# Side-chain swaps in a minibinder against a Janibacter RNA methyltransferase

The target is an RNA methyltransferase from Janibacter, possibly a single domain of it.

Target sequence: MAIDEQLADRVRDALFARGIEWEERRMFGALIFLVGGSILMGVRGGGGLLVRVDPQEGERLLADAGRYYARVADMGGRGMGPSWLDVSPDAVEDETGLAHWIEACLRRAP

Starting binder sequence: DDEGERERYKRIAKAIAELLLARAKRLKELVDRFGAPDSLRDLVELAIEFIENLMDYVDKNPYDEKVIEKIREFAKYLDEFEREVEEWIRRNQ

Folding the sequences together gives this model.
């Protein structure tokens, strides 16, 4: 499945504007962004994001999943825990939505 | 028969996924043993998470024709990642 290159460019711009250095890897159907040697997020084929958040924040976001357009990341089975979320393309359609998710991922420590 | 055919696909899919998991766990042992960068360690952990989730998916969805395609795609990604980890080890011994 083809990577959403427009969303990828928006992530690059957002990290650049914040003065953040990153690495990219194409893996598992996503373009994965790593910051400080840690996975930040991935741009999935077909749009949307695979995001990595603090587990407690993930639990909070999943409790209000309709508001945030996010679900536990999975292959249709019992998900990948509260730290890994699939974020719908609708959630990052505008820059406010993308900024929200980038900031959520950055709040998770390296 | 159709049911027998689907059970055969499930067995094949699960066997291949178990082999992928074993390969990913071997990579984890290597990155731990050789002190690989955090980026490689994190990617190994993600690979393990995806494969474990895929195995759970196969158990719950024995009739999904696309499961073999998903497994083959992951195998290709794992092939590339294995080469990268092994190359890193070779350069940093």
């Amino acid at each position: 499945m083809a990577i959403d290159e427009q969303l990828a460019d928006r992530v690059r711009d957002a990290l650049f504007a914040r003065g953040i250095e990153w690495e990219e890897r194409r893996m598992f159907g996503a373009l994965i962004f790593l910051v400080g040697g840690s996975i930040l997020m991935g741009v999935r084929g077909g749009g949307g994001l695979l995001v990595r958040v603090d587990p407690q924040e993930g639990e909070r976001l999943l409790a209000d999943a309709g508001r945030y357009y996010a679900r536990v990341a999975d292959m249709g089975g019992r998900g990948m825990g509260p730290s890994w979320l699939d974020v719908s393309p609708d959630a990052v359609e505008d820059e406010t939505g993308l900024a929200h998710w980038i900031e959520a991922c950055l709040r998770r420590a390296p | 028969d159709d049911e027998g055919e689907r059970e055969r696909y499930k067995r094949i899919a699960k066997a291949i996924a178990e082999l992928l998991l074993a390969r990913a766990k071997r990579l984890k042992e290597l990155v731990d043993r050789f002190g690989a960068p955090d980026s490689l360690r994190d990617l190994v952990e993600l690979a393990i998470e995806f494969i474990e989730n895929l195995m759970d998916y196969v158990d719950k969805n024995p009739y999904d024709e696309k499961v073999i395609e998903k497994i083959r795609e992951f195998a290709k990604y794992l092939d590339e990642f294995e080469r990268e980890v092994e190359e890193w080890i070779r350069r940093n011994q």

All structures and effects on binding described here are computational predictions, not measurements.

## S39H+F50L

S39H+F50L in binder helix 2 is predicted to weaken binding. H39 keeps serine's backbone hydrogen bond to target G37 and adds a hydrogen bond to target R25, but no longer packs against G37. Binder L50 retains target F28 and M80 while trading target L50 for M75. Either swap could be responsible, and the starting design remains the running best.

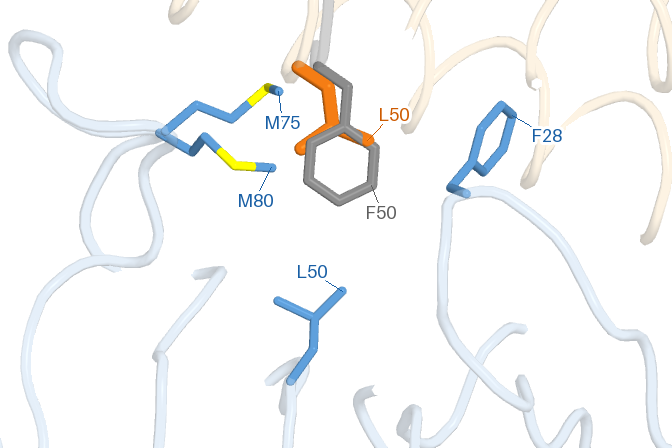
F50L beside target F28, L50, M75 and M80, with the old side chain gray, the new one orange and target residues blue. The close-ups each come from a single predicted structure, whose polar contacts are dashed; a bond that most other predictions lack is treated as absent in the text.

## L43F+E84F

With L43F+E84F, the binder is expected to bind worse. In helix 2, F43 adds target F28 and L34 to leucine's contacts with R25, M27, I32 and I39. In helix 3, F84 replaces a salt bridge to target R25 with packing on R25 and M27. The extra nonpolar contact may not repay the lost charge pair. Both swaps are dropped.

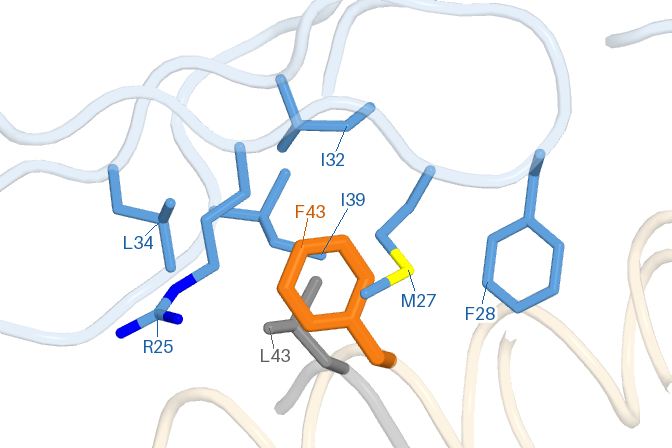
L43F among target R25, M27, F28, I32, L34 and I39.

## Y77K+F81L

The Y77K+F81L change in helix 3 hurts predicted binding. Y77 lies against target M27, F28 and G29 and hydrogen-bonds to the G29 backbone, whereas K77 touches only F28. L81 preserves phenylalanine's contact with target M27, so the lysine is the likelier cause. The running best is unchanged.

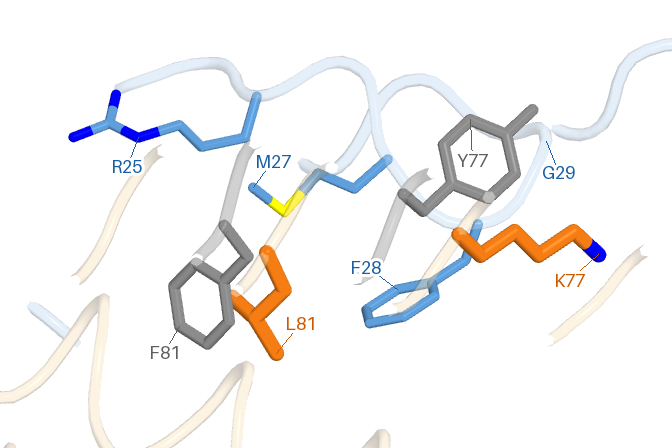
Y77K and F81L near target R25, M27, F28 and G29.

## L43Y+K60Q

Modelling of L43Y+K60Q, both in helix 2, indicates much weaker binding. The binder can no longer be placed reliably, so its new contacts are unknown. K60 only grazes target G77 and R78, while L43 sits in a largely nonpolar patch that may not accommodate tyrosine's ring and hydroxyl. Neither swap is kept.

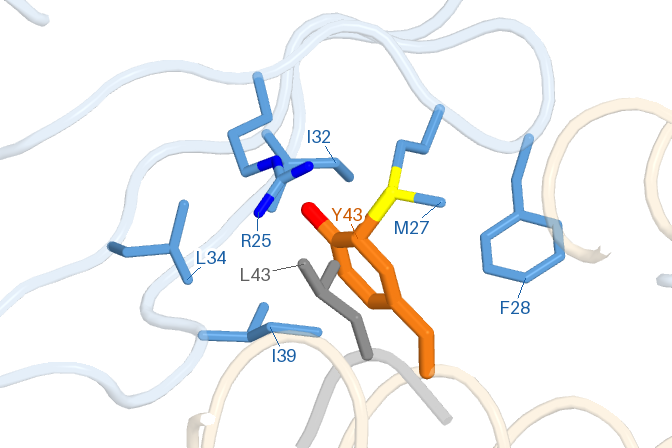
L43Y with target R25, M27, F28, I32, L34 and I39.

## A47L+K70L

A47L+K70L in the binder is predicted to strengthen binding. Position 47 in helix 2 still contacts target F28, now with a larger nonpolar side chain. In helix 3, L70 packs against target M75, which lysine scarcely reaches. Both plausibly bury more hydrophobic surface, although binder F74 loses target F28. This design becomes the running best.

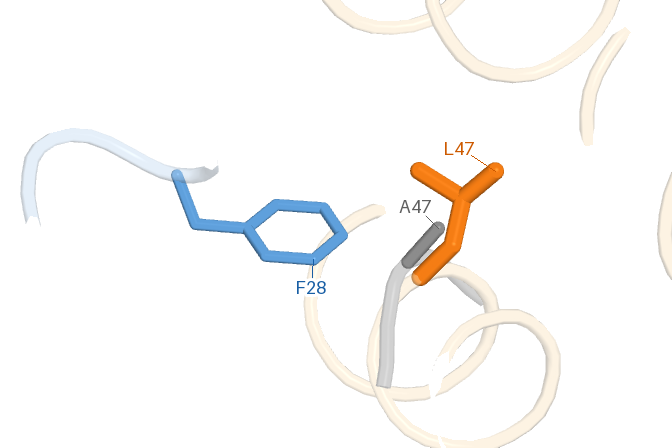
A47L next to target F28.

## D42H+N53Y

If D42H+N53Y is made in helix 2, the binder is expected to bind worse. H42 shifts toward target G37 and S38, giving up aspartate's salt bridge to R52 and backbone hydrogen bond to I39. Y53 packs along the target's M75–M80 loop, exchanging backbone hydrogen bonds to M75 and G79 for one to M80. Binder S39 also loses its backbone pairing with target G37. These disrupted polar anchors may explain the result, and the pair is discarded.

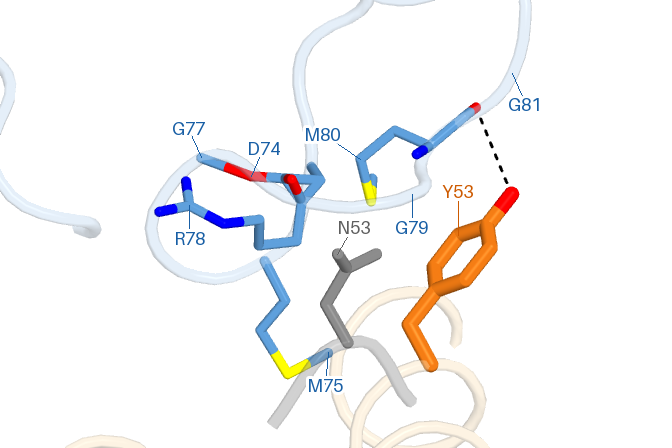
N53Y beside the target loop that includes D74, M75, G79 and M80.

## F50L+F81L

The F50L+F81L change helps predicted binding. Binder L50 in helix 2 keeps target F28 and M80 but loses M75, and L81 in helix 3 keeps target M27. Binder D42 and Y77 gain hydrogen bonds to target S38 and the G29 backbone, respectively, so the smaller side chains may let the helices settle better. Each swap appeared earlier in a losing design, which suggests that its partner or background mattered. Both join the running best.

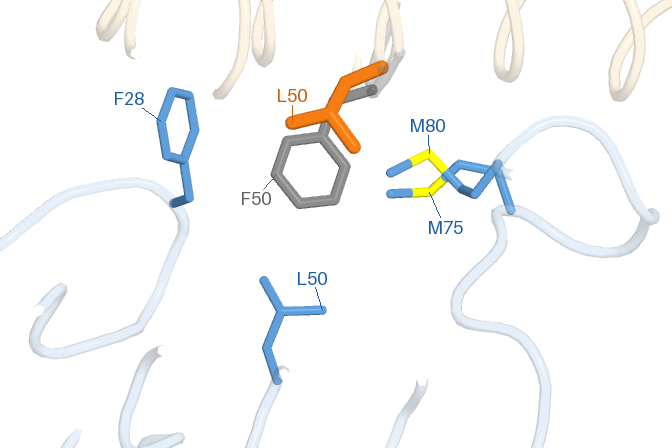
F50L with target F28, L50, M75 and M80.

## L43M+L46I

Modelling of L43M+L46I in helix 2 shows a large loss of binding. Both leucines contact target I39, and neither replacement does: M43 rests on target R25 and F28, and I46 on F28 and W84. Binder D42 also loses its hydrogen bond to target S38. Side-chain shape appears to matter here beyond hydrophobicity, and both leucines stay.

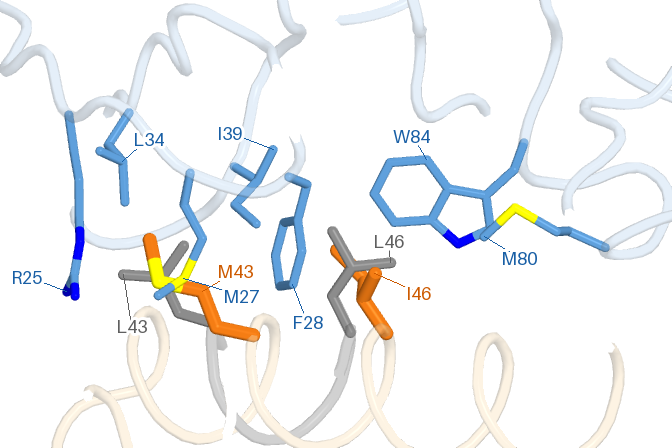
L43M and L46I near target R25, F28, I39 and W84.

## D38K+Y57L

D38K+Y57L in binder helix 2 leaves predicted binding about as it is. K38 still touches target G37 and gains a hydrogen bond to S38 as binder D42 loses its own. L57 gives up most of tyrosine's packing on target M75 and G76. These positions may be tolerant, or the effects may cancel. The running best stands.

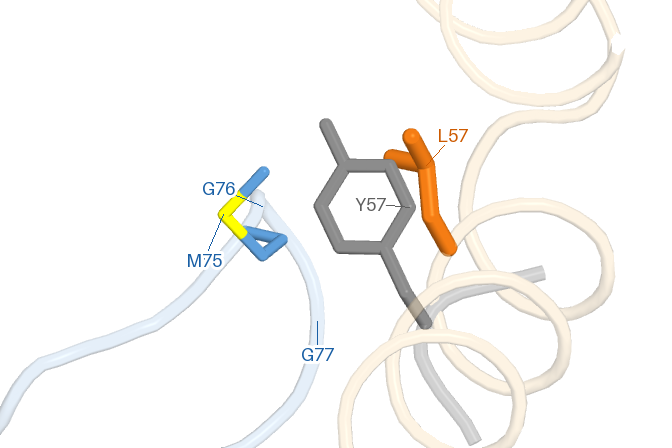
Y57L beside target M75, G76 and G77.

## F74M+E84Y

With F74M+E84Y in helix 3, the binder is expected to bind worse. M74 reaches target M75, where F74 has no stable contact. Y84 lies on target R25 and M27 but forfeits the R25 salt bridge, and binder Y77 loses its hold on target M27 and G29. As with E84F, an aromatic ring seems a poor substitute for the charge. Neither swap is retained.

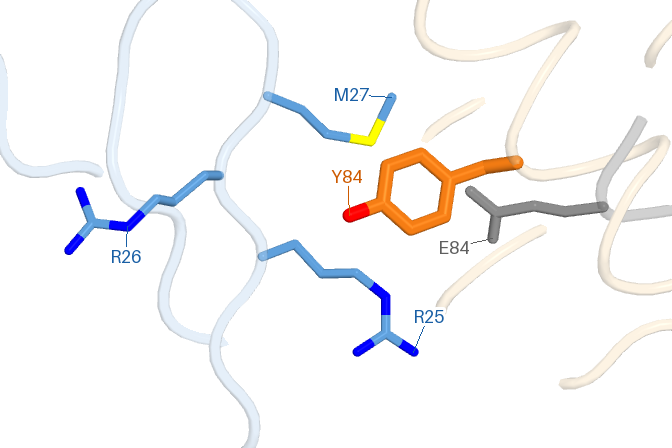
E84Y near target R25, R26 and M27.

## D42W+Y57W

The D42W+Y57W change in helix 2 sharply hurts predicted binding. W42 packs against target S38, I39 and R52 but makes none of aspartate's hydrogen bonds or its salt bridge. W57 moves from target M75 and G76 to G77. Replacing a carboxylate with a bulky ring in a polar site is the probable main cost, though it is not isolated. The design is set aside.

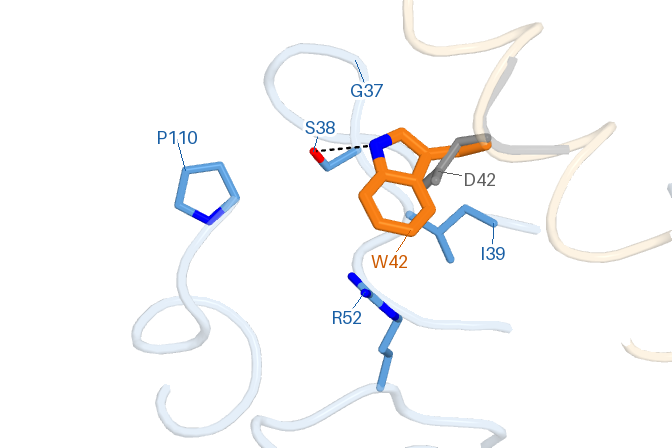
D42W with target G37, S38, I39 and R52.

## L43F+N53R

Modelling of L43F+N53R in helix 2 points to weaker binding. F43 again spreads across the target, adding M27, F28, I32 and L34, while binder L46 loses target I39, possibly through crowding. R53 touches only target M80, abandoning asparagine's M75 contact and G79 backbone hydrogen bond. The running best does not change.

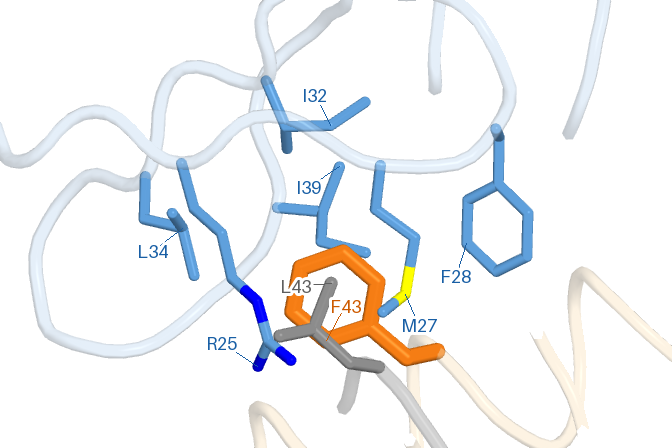
L43F against target R25, M27, F28, I32, L34 and I39.

## N53L+Y77D

N53L+Y77D in the binder is predicted to strengthen binding. In helix 2, L53 gives up the hydrogen bond to target G79 but packs on M75, R78 and M80, a good chemical match for a methionine-rich loop. In helix 3, D77 keeps target M27 and F28 and moves its backbone hydrogen bond from G29 to F28. The shorter side chain may make room for binder E73, which now touches target F28 and bonds to the G29 backbone. Both swaps enter the running best.

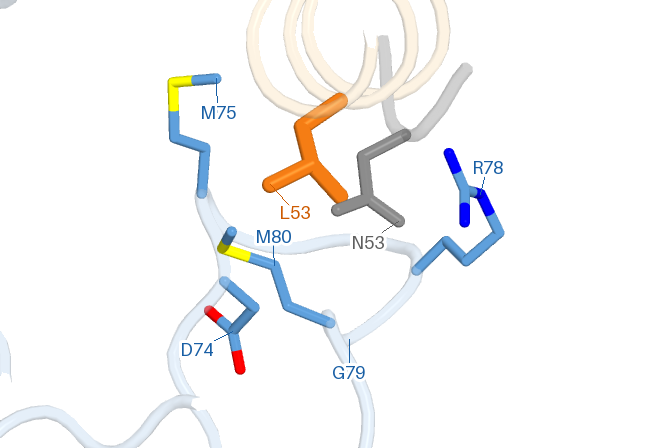
N53L beside target M75, R78, G79 and M80.

## D56E+D77E

If D56E+D77E is made, the binder is expected to bind worse. E56 in helix 2 keeps the salt bridge to target R78 and adds packing and a backbone hydrogen bond there. E77 in helix 3 reproduces aspartate's contacts, but binder E73 loses target F28 and G29, and binder L43 also loses F28. The added length may displace these neighbours. Both aspartates stay.

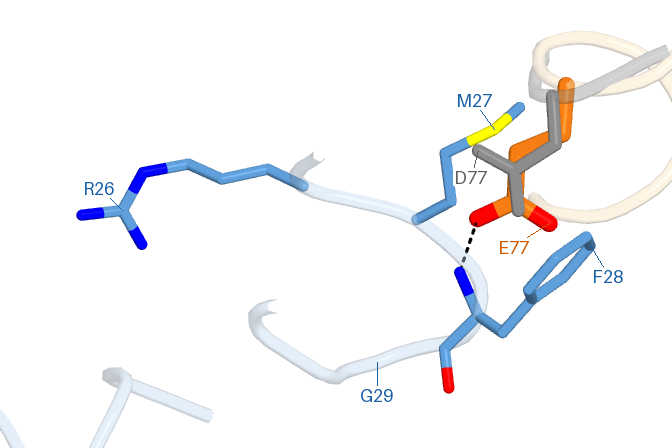
D77E near target R26, M27, F28 and G29.

## R33K+Y57L

The R33K+Y57L change is roughly neutral for predicted binding. Neither residue at position 33, in helix 1, makes lasting contact with the target. L57 in helix 2 only brushes target M75, while binder L70 picks up that contact. Again the tyrosine appears dispensable, but the running best is retained.

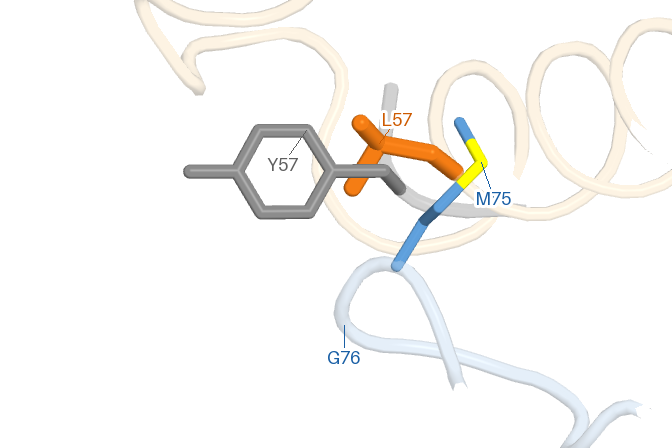
Y57L with target M75 and G76.

## L47I+L54K

Modelling of L47I+L54K in helix 2 indicates weaker binding. I47 still contacts target F28, and K54 loses leucine's marginal contact with target M75. These small direct changes do not explain the result, although binder Y57 also loses target M75 and binder E73 loses target F28 and G29. Neither swap is carried forward.

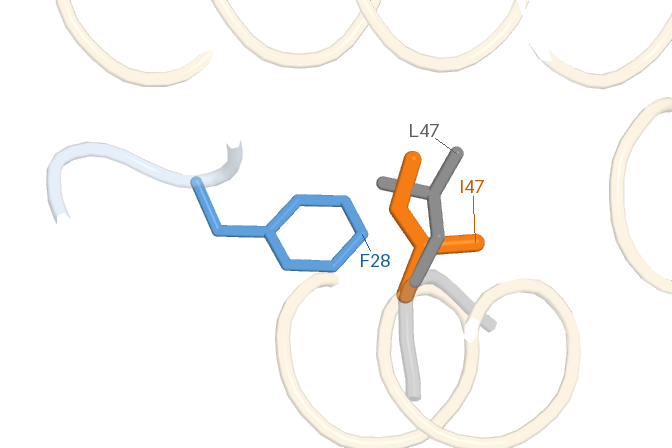
L47I next to target F28.

## The final design

The best design overall carries A47L+F50L+N53L+K70L+Y77D+F81L. It is predicted to bind far better than the starting design, with a confidently modelled interface.

Final binder sequence: DDEGERERYKRIAKAIAELLLARAKRLKELVDRFGAPDSLRDLVELLIELIELLMDYVDKNPYDEKVIELIREFAKDLDELEREVEEWIRRNQ

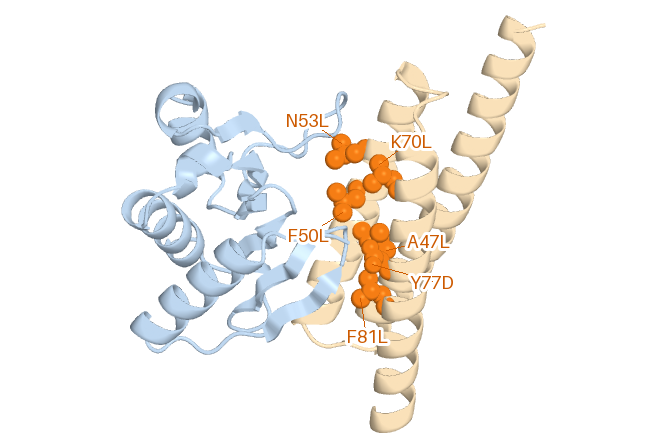
The final complex, with the target pale blue, the binder pale orange and side chains that differ from the start as orange spheres.

## What the target wants from a binder

Because the swaps came in pairs, preferences at single positions are inferences. The predictions favor a leucine-rich face on helix 2. Binder L43, L46, L47 and L50 surround target F28, with L43 and L46 also covering target I39, while L53 meets target M75 and M80. On helix 3, L81 covers target M27, and leucine at 70 is favored together with L47.

Around this core, the predictions favor acidic side chains. Binder D42 pairs with target R52, binder E49, E52 and D56 with target R78, and binder E80 and E84 with target R25. Binder D77 and E73 hydrogen-bond to the target backbone at F28 and G29, and binder S39 pairs its backbone with target G37. Binder positions 33, 38 and 57 appear to tolerate some change.

The predictions argue against replacing L43 with aromatic residues or methionine, putting rings at 42 or 84, and using tyrosine or arginine at 53 or lysine or glutamate at 77. Isoleucine at 46 or 47 also appears only in losing designs. Additional contacts seem to bring little when they cost a salt bridge or displace a well-fitted neighbour.